The target is conoporin from the Unionidae, a family of freshwater mussels, and the sequence used may be a single domain of it. The binder is a nanobody.

Target sequence: MDRPLAFLLGYLVVEAAFHYTLAEMTVAAIVSAAASTVSAGSTLTGTTLSNLMKNDYRVNCGIEVENWTRFILAYPVVKIAAGALSIPPGNILPSKREAMVARKTSDSATGTSGTVSWLIEGQSRRIVVMWSAPYDFNFYSNWLGVGITSRGETFNAQGNSWFYQMYYGSNSRSLGFSRSEYYWESNPVIYQDDLIQLSATMSTGHQAQVKMTVRPINASDLATPIKAILKY

Starting nanobody: DVQLVESGGGLVQAGGSLRLSCAASGFTYIDLADYWGRQAPGKGREWVSFILASGSYTAYASSVKGRFTISRDNAKNTLYLQMNNLKPEDTALYYCAKVLRRRRRMFTSWGQGTQVTVSS

A model of the two together, with the target as the first chain:
């Protein structure tokens, strides 16, 4: 927790307010620049996540990721614990938004759950998203997890071990993450390391929409179009 | 509410074995999964082993696979970790966790841990 740095008479409130306001303005400026410059990638050209989720399945989980970094989010890996892919993920270029859709198992009372990960190209780690979108809200809730592997851990875990870890378990030396239940919650689940911050939300219904941003910790790692708006 | 008590830790020579137990007591929730974690001095928590309540799936951290075995005894409401061929790097506080559900809310209960010390 940052303390006010100034205790000089006559400047106490102004110094603290200025420092705090400047920091908030910087993040707000990045968010605004991303909103004006991040554009649809190939999965979202001419369409929306909602439209991609229009199918006959009662349970869908659409996952939309915005890449605010200069890094390519590459070589996606999906591990399905329940259900199937409707729209597979692809690479996510800097300043692009891409989507994937998973859906419930056909002809069963089973929703969808699993993980998707991308390599942060050149940075020796993967980002990982865990979703659980159940068929029956009497017994289960929507859950979302976001995580980052340790430096040097560039391969996806075998089978569904990351799903079980992120849904039931806790952090390990190889994978750090945060998770949240989306029963009444609207607050994002957030996880960060020294390179990036992941921030994501998940809607609470059976047509679950996950929206995640990948923001660099250092502004020098912002995607070029975003840096151009900020004159960085 | 739910109370978890670990036992079976202690001092053991490298190459030796220990069996940890985690006795669960308290009130009834729907049991979803159990796991063992550990924390070595000056290091972060590490997920060690996992078992679904059904017994249909188990998993192990790569550092312990082939040496450790997780199991459950549903009649005794007890979780076990059999640790074989122990190494000094296995020295840690070992804790169990039980993942439970009440209606649609999932939560985790934790034990206080049992110390395992492996001498070279």
């Amino acid at each position: 927790m940052d303390r006010p740095l100034a205790f000089l008479l006559g400047y106490l409130v102004v110094e603290a307010a200025f420092h705090y306001t400047l920091a908030e303005m910087t993040v707000a400026a990045i968010v605004s620049a991303a909103a004006s410059t991040v554009s649809a990638g190939s999965t979202l050209t001419g369409t929306t996540l909602s439209n991609l989720m229009k199918n006959d399945y009662r349970v869908n989980c659409g996952i939309e990721v915005e890449n605010w970094t200069r890094f390519i989010l590459a070589y996606p890996v999906v591990k399905i614990a329940a259900g199937a892919l409707s729209i597979p993920p692809g690479n996510i270029l800097p300043s692009k938004r891409e989507a994937m859709v998973a859906r419930k198992t056909s002809d069963s009372a089973t929703g969808t759950s699993g993980t998707v990960s991308w390599l942060i190209e050149g940075q020796s780690r993967r980002i990982v998203v865990m979703w659980s979108a159940p068929y029956d809200f009497n017994f289960y809730s929507n859950w979302l997890g976001v995580g980052i592997t340790s430096r040097g851990e560039t391969f996806n875990a075998q089978g569904n071990s990351w799903f079980y870890q992120m849904y039931y378990g806790s952090n390990s030396r190889s994978l750090g993450f945060s998770r949240s239940e989306y029963y009444w919650e609207s607050n994002p689940v957030i996880y960060q390391d020294d390179l990036i911050q992941l921030s994501a939300t998940m809607s609470t219904g059976h047509q679950a929409q996950v929206k995640m941003t990948v923001r660099p910790i250092n502004a020098s790692d912002l995607a070029t179009p975003i840096k151009a708006i900020l004159k960085y | 509410d739910v109370q978890l008590v670990e036992s079976g830790g202690g001092l053991v020579q490298a190459g030796g074995s220990l069996r940890l137990s985690c006795a669960a007591s308290g009130f009834t929730y729907i049991d979803l999964a159990d796991y063992w974690g550990r924390q070595a001095p000056g290091k972060g928590r590490e997920w060690v082993s996992f078992i679904l309540a059904s017994g249909s799936y188990t998993a192990y951290a790569s550092s312990v696979k082939g040496r450790f075995t997780i199991s459950r005894d549903n009649a005794k409401n007890t979780l076990y970790l059999q640790m074989n061929n122990l190494k000094p790097e296995d020295t840690a506080l070992y804790y169990c966790a039980k993942v439970l559900r009440r209606r649609r809310r999932m939560f985790t209960s934790w034990g206080q841990g049992t110390q395992v010390t492996v001498s070279s």

Residues are numbered sequentially along each chain, not by an antibody scheme. The target site is rich in aromatic side chains: a helix presents Tyr164, Tyr167 and Tyr168, a strand adds Trp143, and loops supply Phe137, Phe139, Tyr140 and Tyr183. All structures and all shifts in binding described here are computational predictions, unconfirmed by experiment.

## Mutant 1

Leu32Glu/Tyr35Leu/Phe50Val is a better predicted binder than the starting nanobody. In CDR1, Glu32 keeps leucine's packing against target Tyr168 and adds a hydrogen bond to it, while Leu35 reaches target Tyr168 as well as Gly169. In CDR2, Val50 gives up most of phenylalanine's contact with target Tyr164 and Tyr168. Elsewhere, binder Tyr57 gains a hydrogen bond to the backbone of target Asn160, and binder Arg105 loses its salt bridge to target Glu181. Smaller side chains may let the helix settle more comfortably, though no single change can be credited. This mutant becomes the current lead.

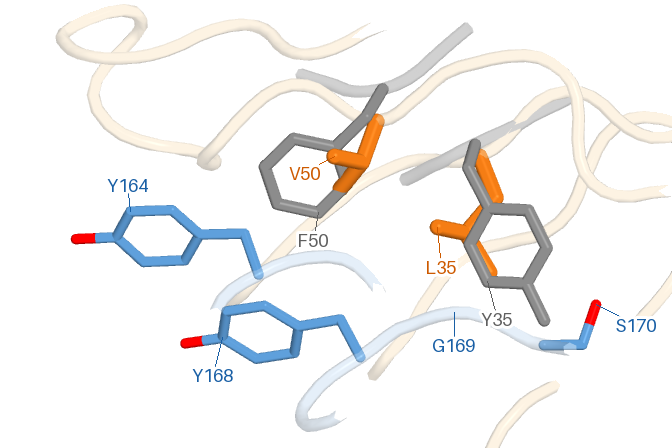
Tyr35Leu/Phe50Val, with old side chains in gray, new ones in orange, and target Tyr164, Tyr168, Gly169 and Ser170 in blue. In every panel, a dashed line is a polar contact in that particular model; some don't hold up in repeat predictions, and the text doesn't count them.

## Mutant 2

Tyr29Phe/Ile30Arg/Ala53Gly is about level with the current lead by the score. Binder positions 29 and 53 make no lasting target contact before or after. Arg30 extends farther than isoleucine but only grazes target Phe139 and Tyr140. The changes are not kept.

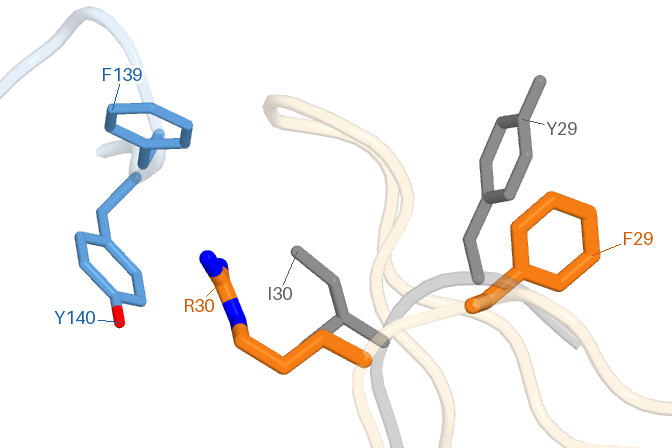
Tyr29Phe/Ile30Arg, with target Phe139 and Tyr140.

## Mutant 3

Tyr57Gly/Ala59Ser leaves predicted binding essentially unchanged. In CDR2, removing the Tyr57 side chain costs hydrogen bonds to the target backbone at Asn160 and Ser161, and most of its packing. Ser59, however, adds a hydrogen bond to the backbone of target Ser161, which alanine merely rests against, and reaches target Tyr164. Gains and losses, including several elsewhere, may cancel. The current lead stands.

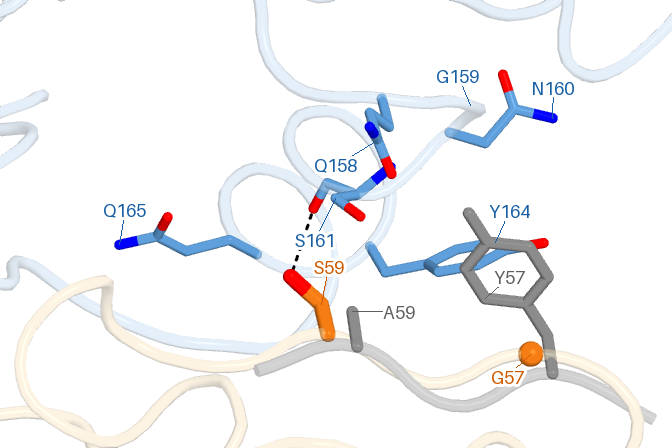
Tyr57Gly/Ala59Ser, with target residues including Asn160, Ser161 and Tyr164.

## Mutant 4

Ile30Arg/Arg102Glu is superior by the score. Where isoleucine has no stable partner, Arg30 in CDR1 now hydrogen-bonds to target Tyr140. Position 102 in CDR3 stays off the target with either residue. Because Arg30 brings no gain in mutant 2, Glu102 may help indirectly, perhaps by easing repulsion within the arginine-rich CDR3. Both changes are carried forward.

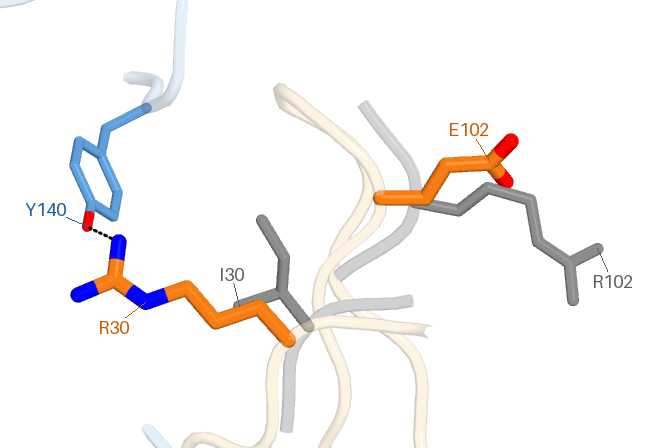
Ile30Arg/Arg102Glu, with target Tyr140.

## Mutant 5

Leu35Glu/Arg103Gln/Arg104Gly is a much poorer predicted binder. In the current lead, CDR3's Arg104 lies against target Phe139, Tyr140, Ser141 and Tyr183, and hydrogen-bonds to Tyr183 and the Phe137 backbone. Glycine retains only glancing contacts. Binder Glu35 largely loses leucine's packing against target Tyr168 and Gly169, position 103 loses a marginal contact, and the nanobody shifts on the target. The missing Arg104 side chain and the new charge at 35 are both plausible causes. The mutant is discarded.

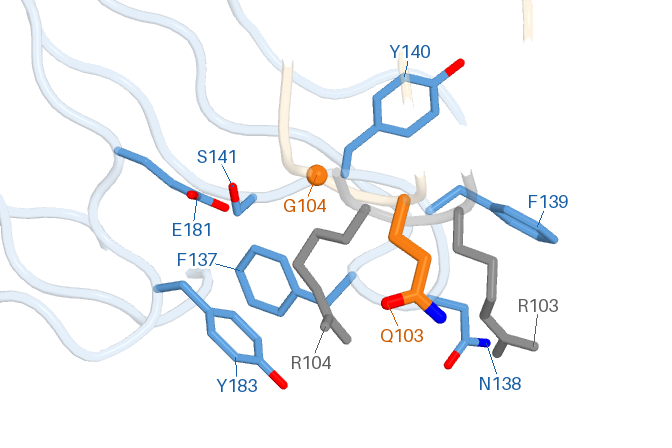
Arg103Gln/Arg104Gly, with target residues including Phe137, Phe139, Tyr140 and Tyr183.

## Mutant 6

With Tyr29Phe/Ala53Gly, the nanobody is a comparable predicted binder. Neither position engages the target in either form, so losing a hydroxyl and a methyl group appears to matter little. The current lead is retained.

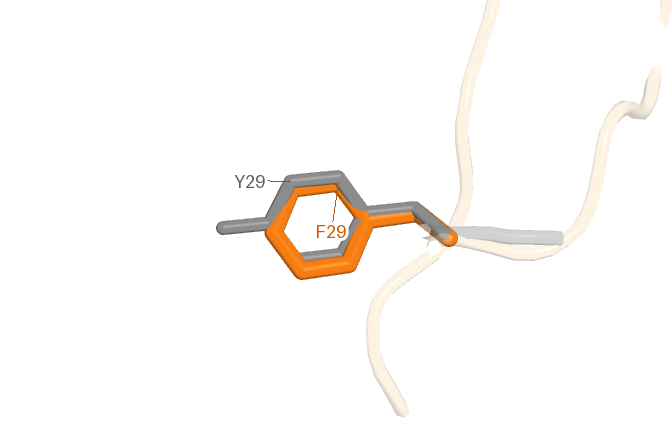
Tyr29Phe, with no target residue near enough to draw.

## Mutant 7

By the score, Arg30Ile/Val50Phe/Glu102Arg is far inferior. All three changes restore starting residues. Ile30 forfeits the hydrogen bond to target Tyr140, position 102 remains out of contact, and Phe50 again presses against target Tyr164 and Tyr168, which valine only skims. The drop seems larger than undoing mutant 4 would explain, suggesting that a ring at 50 fits poorly despite its added contact. None of the reversions is kept.

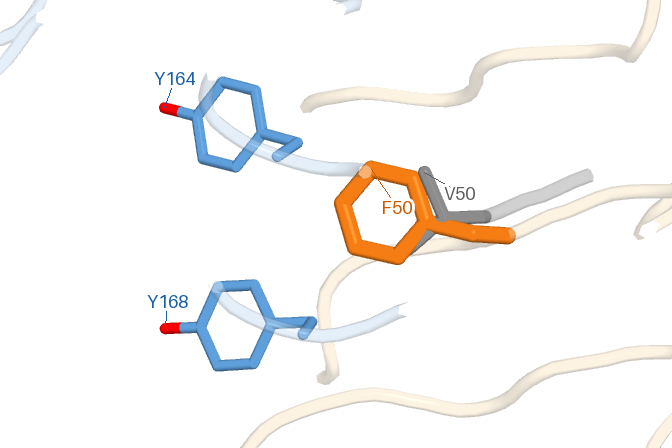
Val50Phe, with target Tyr164 and Tyr168.

## Mutant 8

Tyr29Phe/Asp31Tyr/Ser54Asp gives a better predicted binder. None of these CDR1 and CDR2 positions holds a target contact before or after, so the contacts do not explain the gain. Phe29 appears in two neutral mutants, which points tentatively to positions 31 and 54, perhaps through loop shape or charge distribution. All three changes enter the current lead.

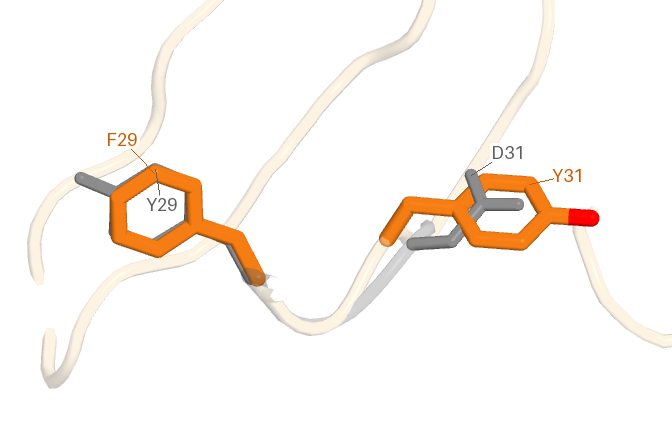
Tyr29Phe/Asp31Tyr, with no target residue within drawing range.

## Mutant 9

Arg30Ile/Ala53Pro is inferior by the score. Ile30 again loses the hydrogen bond to target Tyr140, and a new bond from binder Arg101 to the backbone of target Phe139 does not make up the difference. This supports a role for Arg30, although Pro53, out of contact like alanine, could also strain CDR2. The changes are dropped.

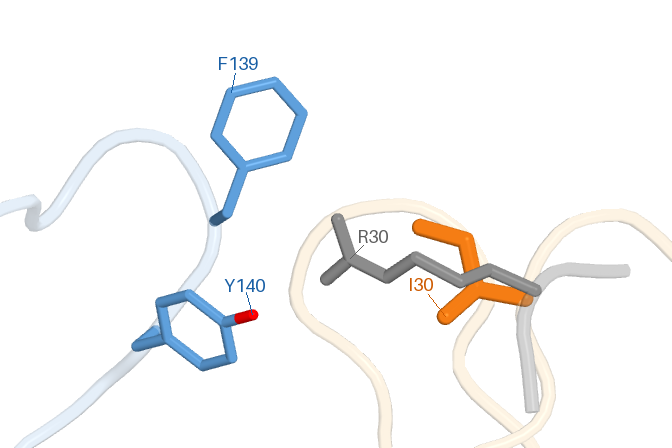
Arg30Ile, with target Phe139 and Tyr140.

## Mutant 10

Ala33Tyr/Arg103Ile/Arg104Met is a far poorer predicted binder. It cannot be placed reliably on the target, so only the old contacts offer clues. Binder Ala33 sits against target Tyr168, where a tyrosine may not fit, while binder Arg103 only brushes target Phe139. Methionine at 104 is long but lacks the guanidinium group that could bond to target Tyr183 and the Phe137 backbone. The current lead stands.

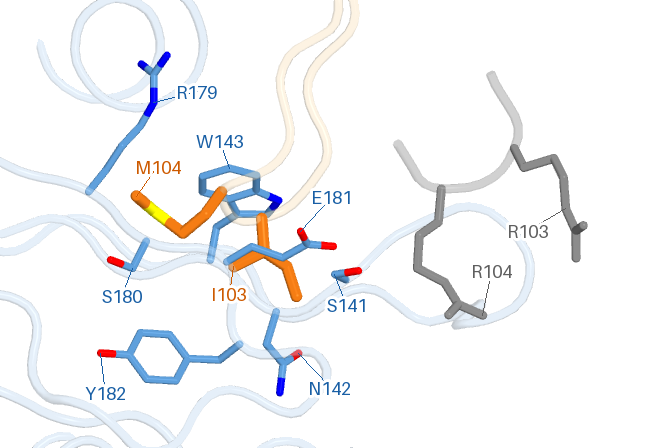
Arg103Ile/Arg104Met laid onto the current lead's pose, with target residues including Ser141, Trp143 and Glu181.

## Mutant 11

Glu32Phe/Tyr57His proves greatly inferior by the score, and its binding geometry is uncertain. Phenylalanine cannot reproduce the hydrogen bond from Glu32 to target Tyr168, and histidine may be too short to reach the target backbone as Tyr57 does. Mutant 3 tolerates losing Tyr57, which casts suspicion on the bulk of Phe32, though Ser59 may compensate in that case. Neither change is kept.

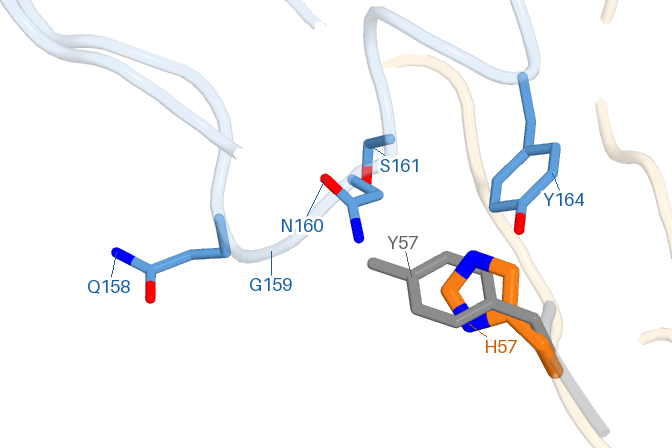
Tyr57His laid onto the current lead's pose, with target residues including Asn160, Ser161 and Tyr164.

## Mutant 12

Ala59Thr/Val99Trp/Arg101Val yields a much poorer predicted binder, with no dependable model of the complex. In the current lead, Ala59 touches target Ser161, Val99 rests on target Tyr168, and Arg101 lies against target Tyr140 while hydrogen-bonding to Tyr167. Tryptophan may overfill the space at 99, and valine at 101 has neither arginine's reach nor its donor groups. The mutant is set aside.

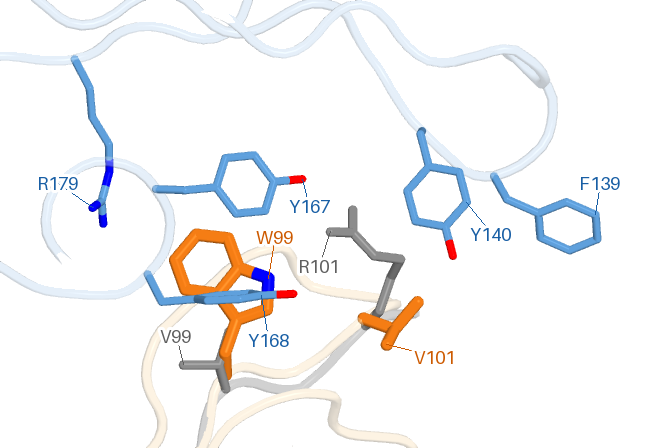
Val99Trp/Arg101Val laid onto the current lead's pose, with target residues including Tyr140, Tyr167 and Tyr168.

## Mutant 13

For Ala33Lys/Met106Leu, the score is far inferior and the bound arrangement unresolved. Lysine would put a long, charged side chain where alanine meets target Tyr168. In CDR3, flexible Met106 nestles among target Trp143, Tyr167 and Tyr168, and branched leucine may follow those rings less well. Either change could be responsible, and neither is retained.

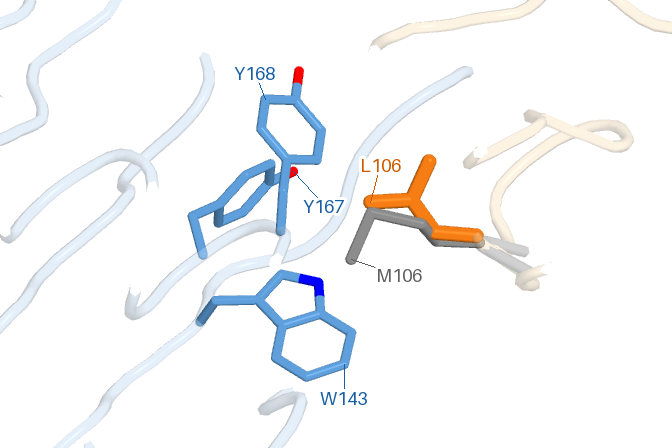
Met106Leu laid onto the current lead's pose, with target Trp143, Tyr167 and Tyr168.

## Mutant 14

Arg103Trp/Arg104Val/Met106Arg is a markedly poorer predicted binder, and its contacts cannot be assigned with confidence. Valine is probably too short to span the target's aromatic loops as Arg104 does, and arginine at 106 would bring charge into methionine's hydrophobic niche. Trp103 adds bulk at a previously marginal contact. Every mutant lacking Arg104 fares badly, although each also alters binder Arg103 and one other residue. The current lead is unchanged.

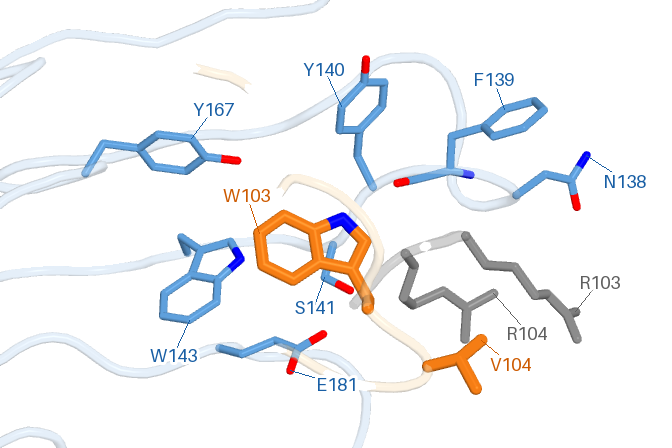
Arg103Trp/Arg104Val laid onto the current lead's pose, with target residues including Phe139, Tyr140 and Trp143.

## Mutant 15

Glu32Met/Leu52Phe/Ala59Leu is much inferior by the score, with no trustworthy placement on the target. Met32 removes the carboxylate that suits the hydroxyl of target Tyr168. Binder Leu52 already fits against target Tyr164 and Tyr168, and binder Ala59 against target Ser161, so larger residues may crowd the helix. These changes are discarded.

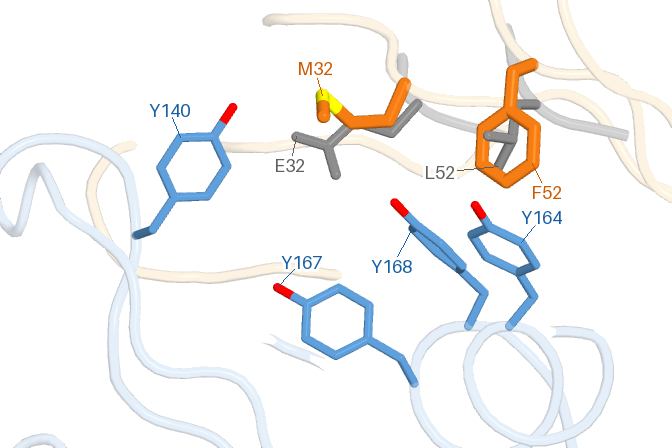
Glu32Met/Leu52Phe, with target Tyr140, Tyr164, Tyr167 and Tyr168.

## Mutant 16

Leu52Tyr/Arg101Lys/Arg103Gln makes a far poorer predicted binder, whose position on the target is uncertain. As in mutant 15, a ring replaces the leucine beside target Tyr164 and Tyr168. Lys101 preserves the charge but lacks arginine's flat guanidinium group, which may be needed to engage both target Tyr140 and Tyr167. Position 103 has little contact to lose. The changes are not kept.

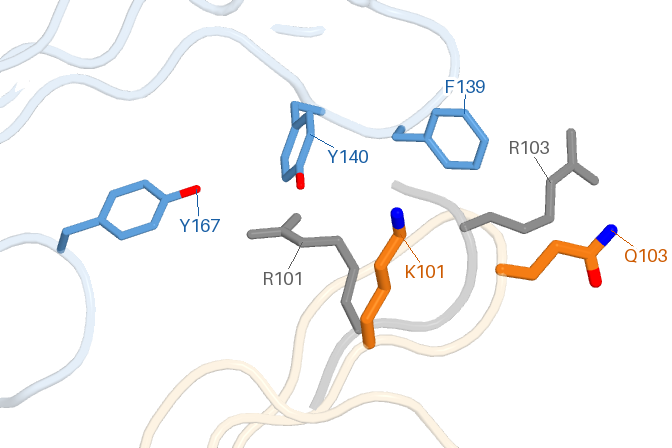
Arg101Lys/Arg103Gln laid onto the current lead's pose, with target Phe139, Tyr140 and Tyr167.

## What the target asks of a binder

The best design is mutant 8, which also carries the changes of mutants 1 and 4. It is a far better predicted binder than the starting nanobody, and its interface is modelled with confidence.

Final nanobody: DVQLVESGGGLVQAGGSLRLSCAASGFTFRYEADLWGRQAPGKGREWVSVILADGSYTAYASSVKGRFTISRDNAKNTLYLQMNNLKPEDTALYYCAKVLRERRRMFTSWGQGTQVTVSS

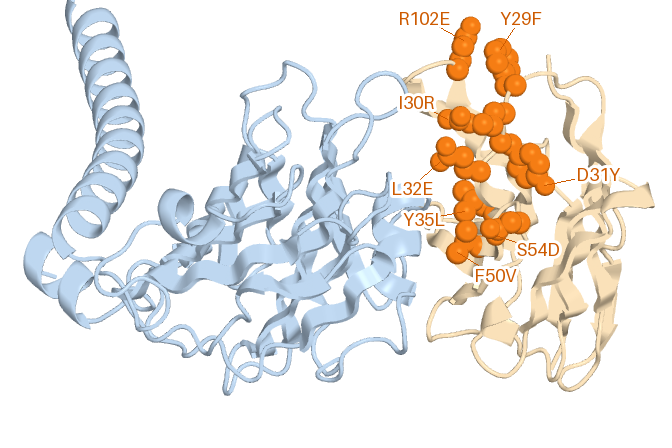
The final complex, with the target in pale blue, the binder in pale orange, and side chains that differ from the start as orange spheres.

The predictions favor surrounding target Tyr168 with small or medium nonpolar side chains, here binder Ala33, Leu35, Leu52, Val99 and Met106, plus a hydrogen-bond partner in Glu32. The neighboring aromatic residues appear to suit arginine, which can both pack and donate hydrogen bonds: binder Arg30 bonds to target Tyr140, Arg101 to target Tyr167, and Arg104 to target Tyr183 and the Phe137 backbone. Near target Ser161, a hydroxyl from either binder Tyr57 or Ser59 seems to serve. The framework adds a salt bridge from Glu46 to target Arg173, whose value is untested.

The predictions disfavor added bulk against the helix, especially aromatic rings at binder positions 32, 33, 50, 52 and 99. They also disfavor charge at 33, 35 or 106, and replacement of the arginines at 30, 101 and 104. Because every mutant combines changes, each of these is an inference, but together they favor compact packing around the helix and long hydrogen-bonding side chains toward the aromatic loops.